The binder covers a surface of the Streptococcus CorA-like domain protein where an exposed strand edge lies beside a helix, with hydrophobic side chains between them and charged ones around the rim.

Target sequence: MYYQLLKKLTTSSFDQVLTDASPFVAVLQPSEWLEKKEAFNIPIDMEFRIDSASSTKAEVNSDALTGTFKIPNRKDLLGPAIDFSFVLTDRGIIFIDQHDHASDLMASIEKSKKWKTPSLERFLYDFLETIIKDDLSLL

Starting minibinder, 89 residues: SNEDNLAKLVVSEKSFKKFVKKFGKVKELDDDDLDDEDVKALLAALKKNGVKVPKKLTYQVFEVDGKSILILAGYNDDGEAELYAKLIK

This is the structural model for those sequences.
Amino acid sequence: MYYQLLKKLTTSSFDQVLTDASPFVAVLQPSEWLEKKEAFNIPIDMEFRIDSASSTKAEVNSDALTGTFKIPNRKDLLGPAIDFSFVLTDRGIIFIDQHDHASDLMASIEKSKKWKTPSLERFLYDFLETIIKDDLSLL
Amino acid sequence: SNEDNLAKLVVSEKSFKKFVKKFGKVKELDDDDLDDEDVKALLAALKKNGVKVPKKLTYQVFEVDGKSILILAGYNDDGEAELYAKLIK
Repeated sequence: MYYQLLKKLTTSSFDQVLTDASPFVAVLQPSEWLEKKEAFNIPIDMEFRIDSASSTKAEVNSDALTGTFKIPNRKDLLGPAIDFSFVLTDRGIIFIDQHDHASDLMASIEKSKKWKTPSLERFLYDFLETIIKDDLSLL
Repeated sequence: SNEDNLAKLVVSEKSFKKFVKKFGKVKELDDDDLDDEDVKALLAALKKNGVKVPKKLTYQVFEVDGKSILILAGYNDDGEAELYAKLIK
């Protein structure tokens, strides 16, 4: 799934996010990331890895920030933790989302957040706020 | 009350410096900063979750539209930055 940051999080396409100057959000499966990563022109050599709670890792280079979130599932404390990875660039953010957790987060933000002046920074604040406040459990 | 989640990010020093330019000023955590109530609360949350906090800590405030997130960062033994975030308010 692809989005542009306009007055709200707005559904877009792969070709649009590559050609349009607007900041973007992408939510990809691990296989989609491996297929499409070169088209984003990000000079990183990263192997995507999702493991148990004790072995989350990502490789970082100078042109992108990468990381992995691990969030307890507050509605199912006996179930697996919520996890997904991301690649943050100057142009946008790419979520690598094996289990549709980042997809659910984007649906929540698309529904509830609006921006007078859209920016990657404003999106990142709302994204972090939603993760911290346990809003993922409402989906 | 206990709805805050912890997120761990691991970044190189060069990527961390680039992150600073994008998201605000970074300050070294000094003795006066340890008296800050938001810093105390984040350190307490890390301790409760069994997180081994690196000794050389920095902090920054990510501010957007008058709202703030405190980000506490330290380098691990591999020289990578570990970042932890908390809402301020």

All structures and binding changes here are computed predictions, unconfirmed by measurement. Each mutant is compared with the template, the best design so far. At the outset, the binder's first strand touches target F69 and F86, its other strands cover the target helix around Y125 and L128, and its N-terminal loop reaches target R74 and I132.

L to I at position 6 appears to improve predicted binding. Leucine, in the first strand, only grazes target K70, and isoleucine has no lasting contact. The pose shifts, bringing binder K22 against target L88. The benefit may be indirect, since β-branched residues suit strands. This mutant becomes the template.

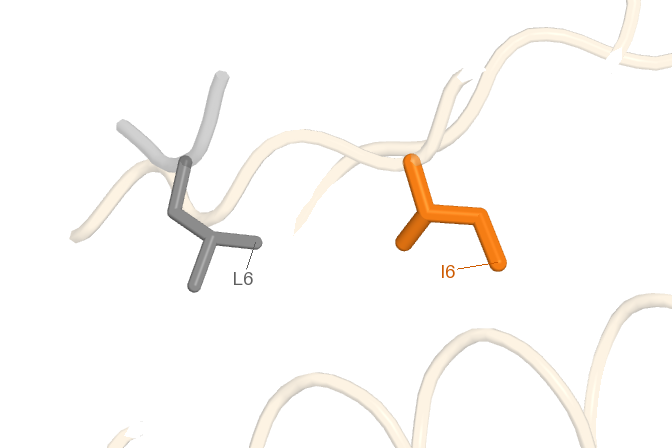
L to I at position 6, with the old binder laid onto the new pose, the old side chain gray and the new orange; target residues, otherwise blue, are too distant to appear. Here and below, any dashes link polar atoms that lie close in one sampled model; the description keeps to bonds found in a majority of the models.

V to E at 10, F to W at 62 and A to W at 85 likely make a looser binder than the template, as modelled. In a shifted pose, E10 pairs its backbone with target T68 and forms a salt bridge with target K70. W62 adds target E121, and W85 adds target F69 and L128. Binder K67, however, ends up near the like charge of target R122. Repulsion or excess bulk may outweigh the gains, and the template stays.

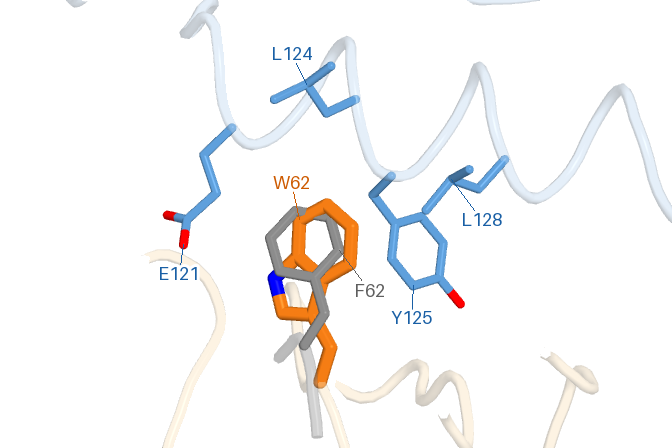
F to W at position 62, with target E121, L124, Y125 and L128.

The binder is altered by K to I at 8, V to M at 11 and L to P at 87. Its predicted grip tightens greatly. Where K8 had no stable partner, I8 makes a backbone hydrogen bond with the target strand at K70, and M11 meets target L65. In the last strand, P87 keeps target E129 and I132 and trades K133 for Y125 and L128. The pose shifts: binder N2 bonds to the backbone of target K133, while binder F62 leaves target L124, Y125 and L128. Better strand pairing is a plausible cause, though no mutation is isolated. All three carry forward.

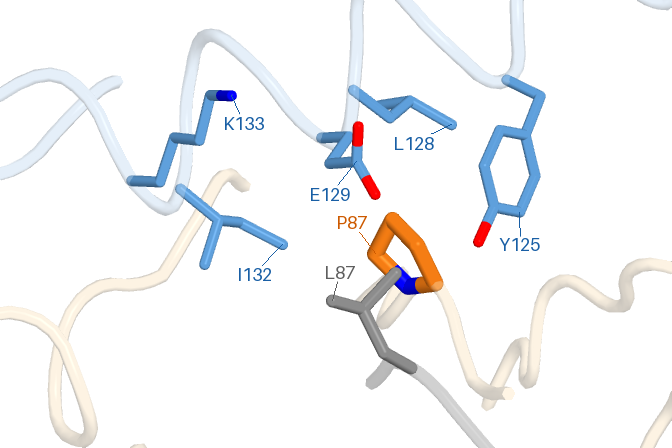
L to P at position 87, with target Y125, L128, E129, I132 and K133.

F to W at 23 appears to have little effect on computed binding. The larger ring, on the first helix, keeps target L88 and adds E121 and L124, while binder A7 loses target I131. The wider reach brings no clear benefit, so F23 stays.

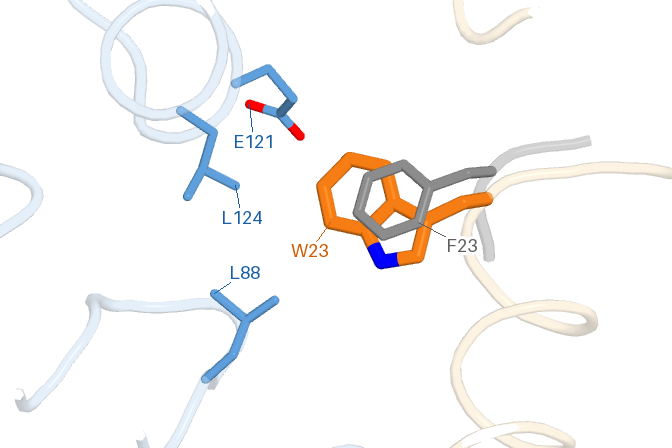
F to W at position 23, with target L88, E121 and L124.

N to D at 5 is expected to make a far looser binder. In the N-terminal loop, N5 rests against target R74 and I132 and hydrogen-bonds to the I132 backbone. Aspartate gains a salt bridge to R74 but loses I132, and binder N2 releases target K133. A carboxylate cannot donate a hydrogen bond as an amide does, which probably unseats the loop. N5 is retained.

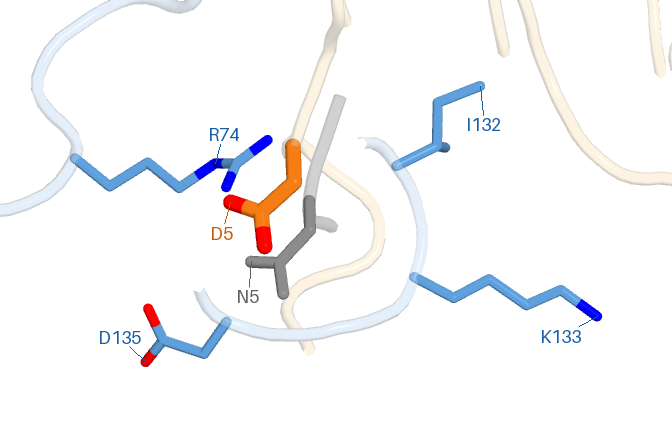
N to D at position 5, with target R74, I132 and K133.

Changing P to A at 87 keeps the modelled grip about as it was. Alanine touches target I132 and K133 but gives up Y125, E129 and L128, while binder S15 and K18 settle against target L65. Proline itself thus seems dispensable, though it remains in the template.

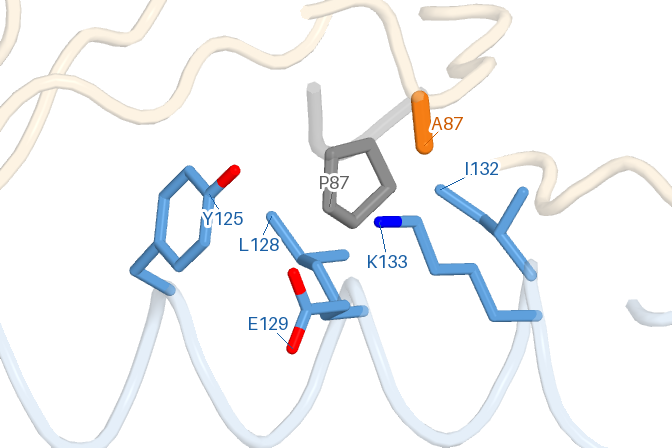
P to A at position 87, with target Y125, L128, E129, I132 and K133.

S to A at 15, K to Y at 18 and N to F at 49 appear to impair predicted binding severely. On the first helix, S15 and K18 hydrogen-bond to the target backbone at T66 and A64. Their replacements instead lean on target L65, with Y18 also reaching L88, while F49 covers target P72 and L77. The pose moves, and binder L9 loses target F86 and binder N2 loses target K133. The new hydrophobic contacts may not repay that displacement. None is kept.

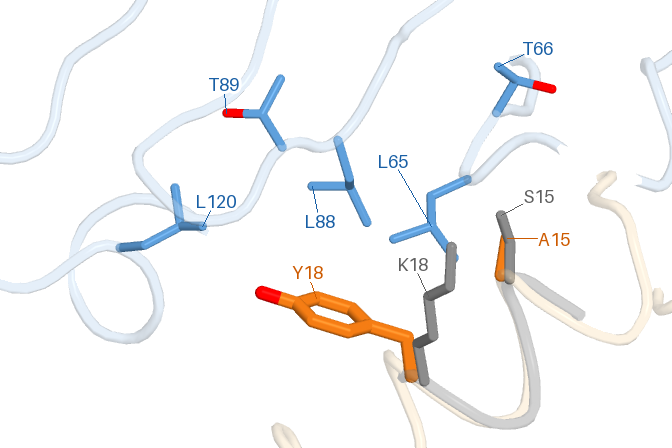
K to Y at 18 and S to A at 15, the old binder laid onto the new pose, with target L65, T66 and L88.

L to I at 9 likely gives a tighter binder, by prediction. Both isomers lie against target F69 and F86, and binder A7 and F23 actually lose contacts, so the contacts do not explain the gain. Isoleucine may steady the first strand while preserving its hydrophobic face. I9 joins the template.

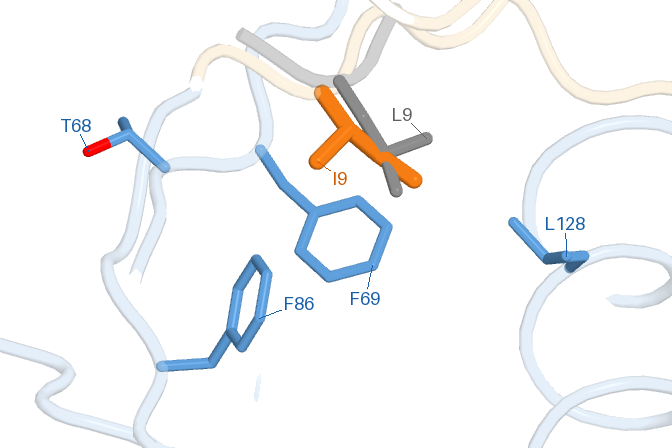
L to I at position 9, with target T68, F69, F86 and L128.

The next mutant carries N to Y at 5, I to R at 8 and S to N at 15. Its computed grip loosens sharply. R8 preserves the backbone pairing with target K70, and N15 preserves the hydrogen bonds to target T66. Y5 touches target P72, R74 and I132 but lacks the bond to the I132 backbone, making it the likeliest culprit. The template stands.

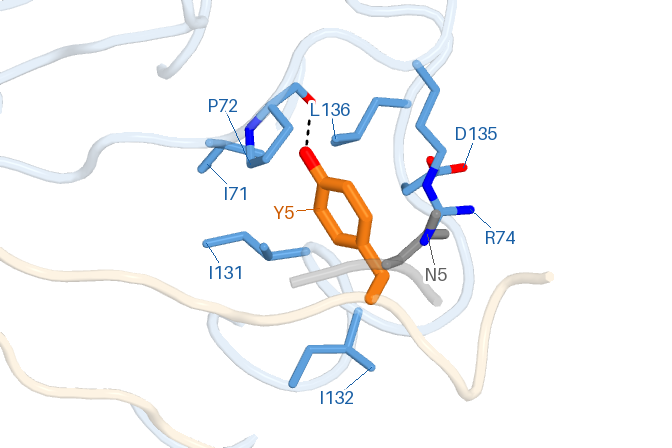
N to Y at position 5, with target P72, R74, I131 and I132.

N to Y at 5, V to K at 64 and K to Q at 67 appear to impair modelled binding greatly. K64 leaves target E121 and R122 for Y125 and a salt bridge with D126. Q67 replaces packing against target Y125 with a backbone hydrogen bond. Y5 again lacks the bond to target I132, a suggestive repeat, although the other mutations may contribute. All are dropped.

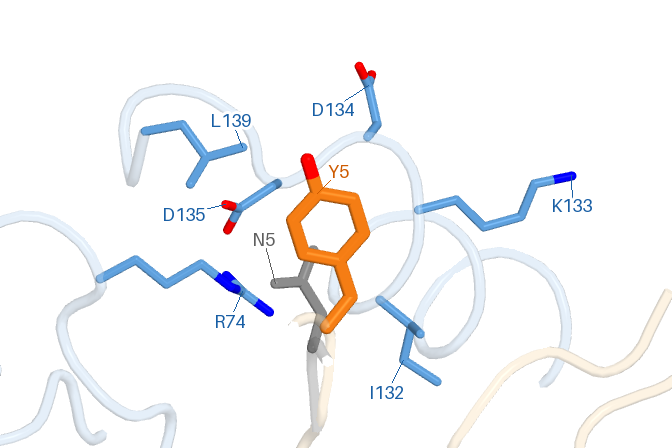
N to Y at position 5, with target R74, I132, K133 and D134.

I to N at 9 is predicted to make a looser binder. Asparagine still sits against target F69 and F86, but burying a polar amide beside these rings probably costs hydrogen bonds to water without replacing them. I9 stays.

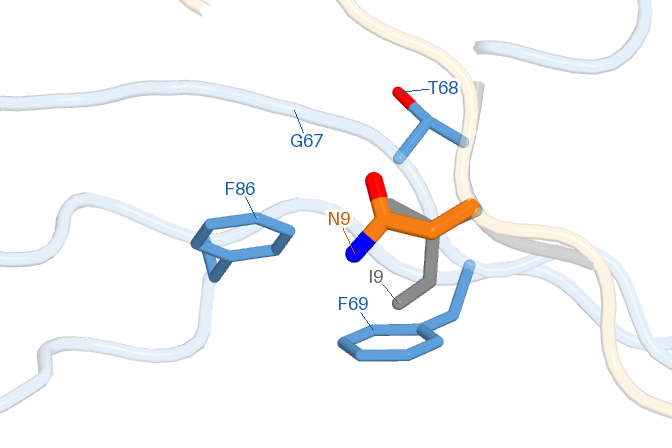
I to N at position 9, with target G67, T68, F69 and F86.

With I to Y at 8, V to Y at 10 and K to T at 67, the expected grip becomes much looser. The tyrosines keep the backbone pairing with target K70 and T68, and T67 still meets target Y125. Y8 picks up target P72 as binder I6 loses it. Such modest changes hardly explain the drop, though the paired strand may prefer compact side chains. The template is unchanged.

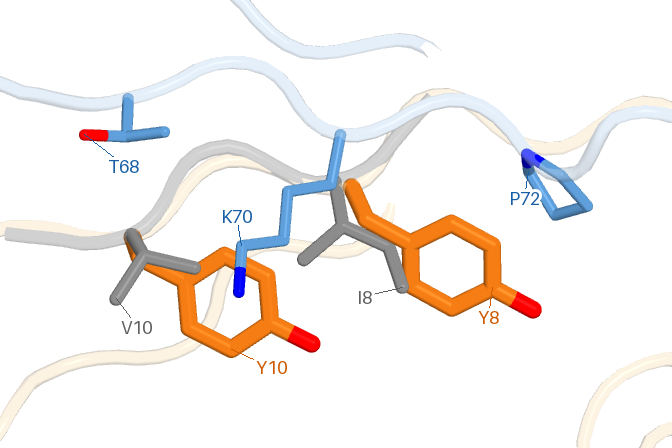
I to Y at 8 and V to Y at 10, with target T68, K70 and P72.

S to Y at 15 appears to leave predicted binding about the same. Serine's hydrogen bonds to target T66 give way to ring contacts with target L65 and T66, perhaps an even exchange. S15 remains.

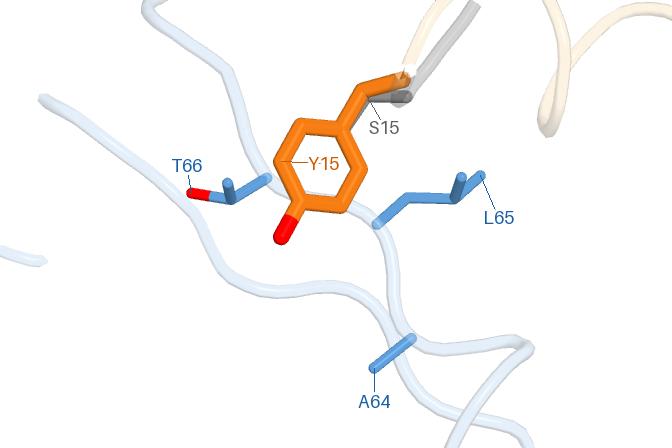
S to Y at position 15, with target A64, L65 and T66.

N to D at 5, I to L at 9 and S to P at 68 likely make a far looser binder, as computed. D5 again trades target I132 for a salt bridge with R74, and L9 undoes an earlier gain. P68, like serine, only brushes target Y125 but may distort its own strand, and binder F62 and V64 lose target E121. D5 was very costly alone and could account for much of this. The mutant is set aside.

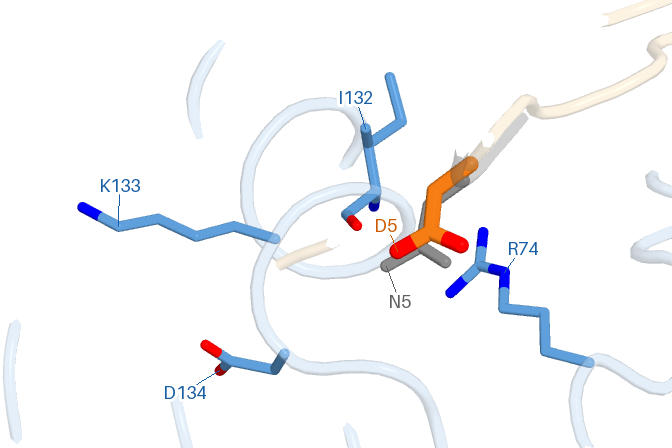
N to D at position 5, with target R74, I132, K133 and D134.

The binder is altered by N to S at 49, and its predicted grip is essentially unchanged. This third-helix position is peripheral: asparagine skims target P72 and L77, and serine only L77. Binder N5 rearranges but stays hydrogen-bonded to the target backbone, at I131 and I132. The template keeps N49.

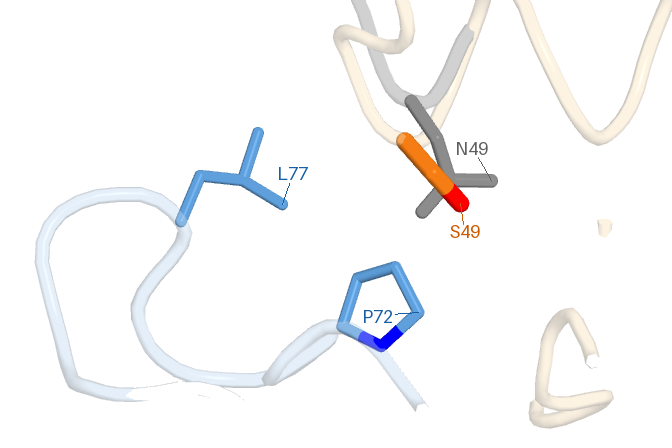
N to S at position 49, with target P72 and L77.

N to D at 2, I to G at 9 and I to Y at 69 appear to impair computed binding drastically. No reliable pose emerges, so the new contacts are unknown. In the template, N2 bonds to target K133, I9 lies on target F69 and F86, and I69 lies on target Y125 and L128. Glycine may strip the hydrophobic patch and tyrosine may crowd the helix, but the effects cannot be separated. None carries forward.

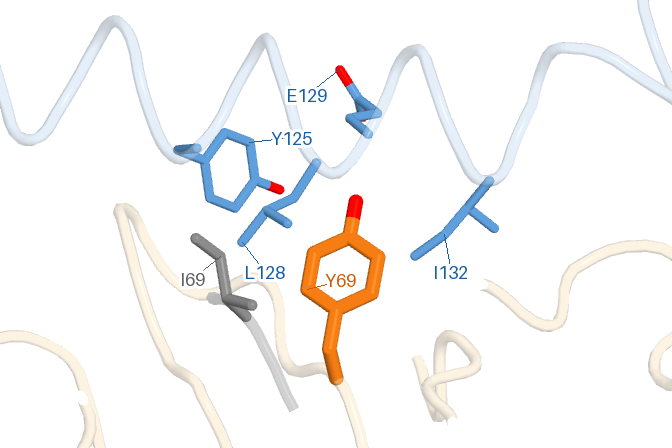
I to Y at position 69, with target Y125, L128, E129 and I132.

The best design overall combines L to I at 6, K to I at 8, L to I at 9, V to M at 11 and L to P at 87. It is predicted to bind far better than the start, with a confidently modelled interface.

Final sequence: SNEDNIAIIVMSEKSFKKFVKKFGKVKELDDDDLDDEDVKALLAALKKNGVKVPKKLTYQVFEVDGKSILILAGYNDDGEAELYAKPIK

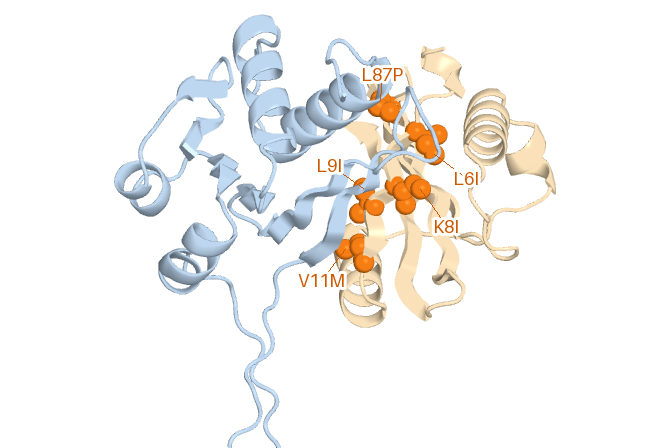
The final complex, with the target pale blue, the binder pale orange and side chains that differ from the start as orange spheres.

The predictions favor a binder whose first strand pairs with the target at T68 and K70 and carries compact, β-branched hydrophobic residues at 6, 8, 9 and 10, with I9 against target F69 and F86. They also favor asparagine at binder position 5, hydrogen-bonded to the target backbone near I132. Binder F62, V64, I69, A85 and P87 supply nonpolar cover for the target helix, and alanine serves about as well at 87. Binder positions 15, 23 and 49 tolerate the single mutations tried.

The predictions argue against aspartate at 5, despite its salt bridge, and against a polar residue at 9. Tyrosine at 5, 8 or 10 and tryptophan at 62 or 85 also look best avoided, although that evidence comes only from combined mutations.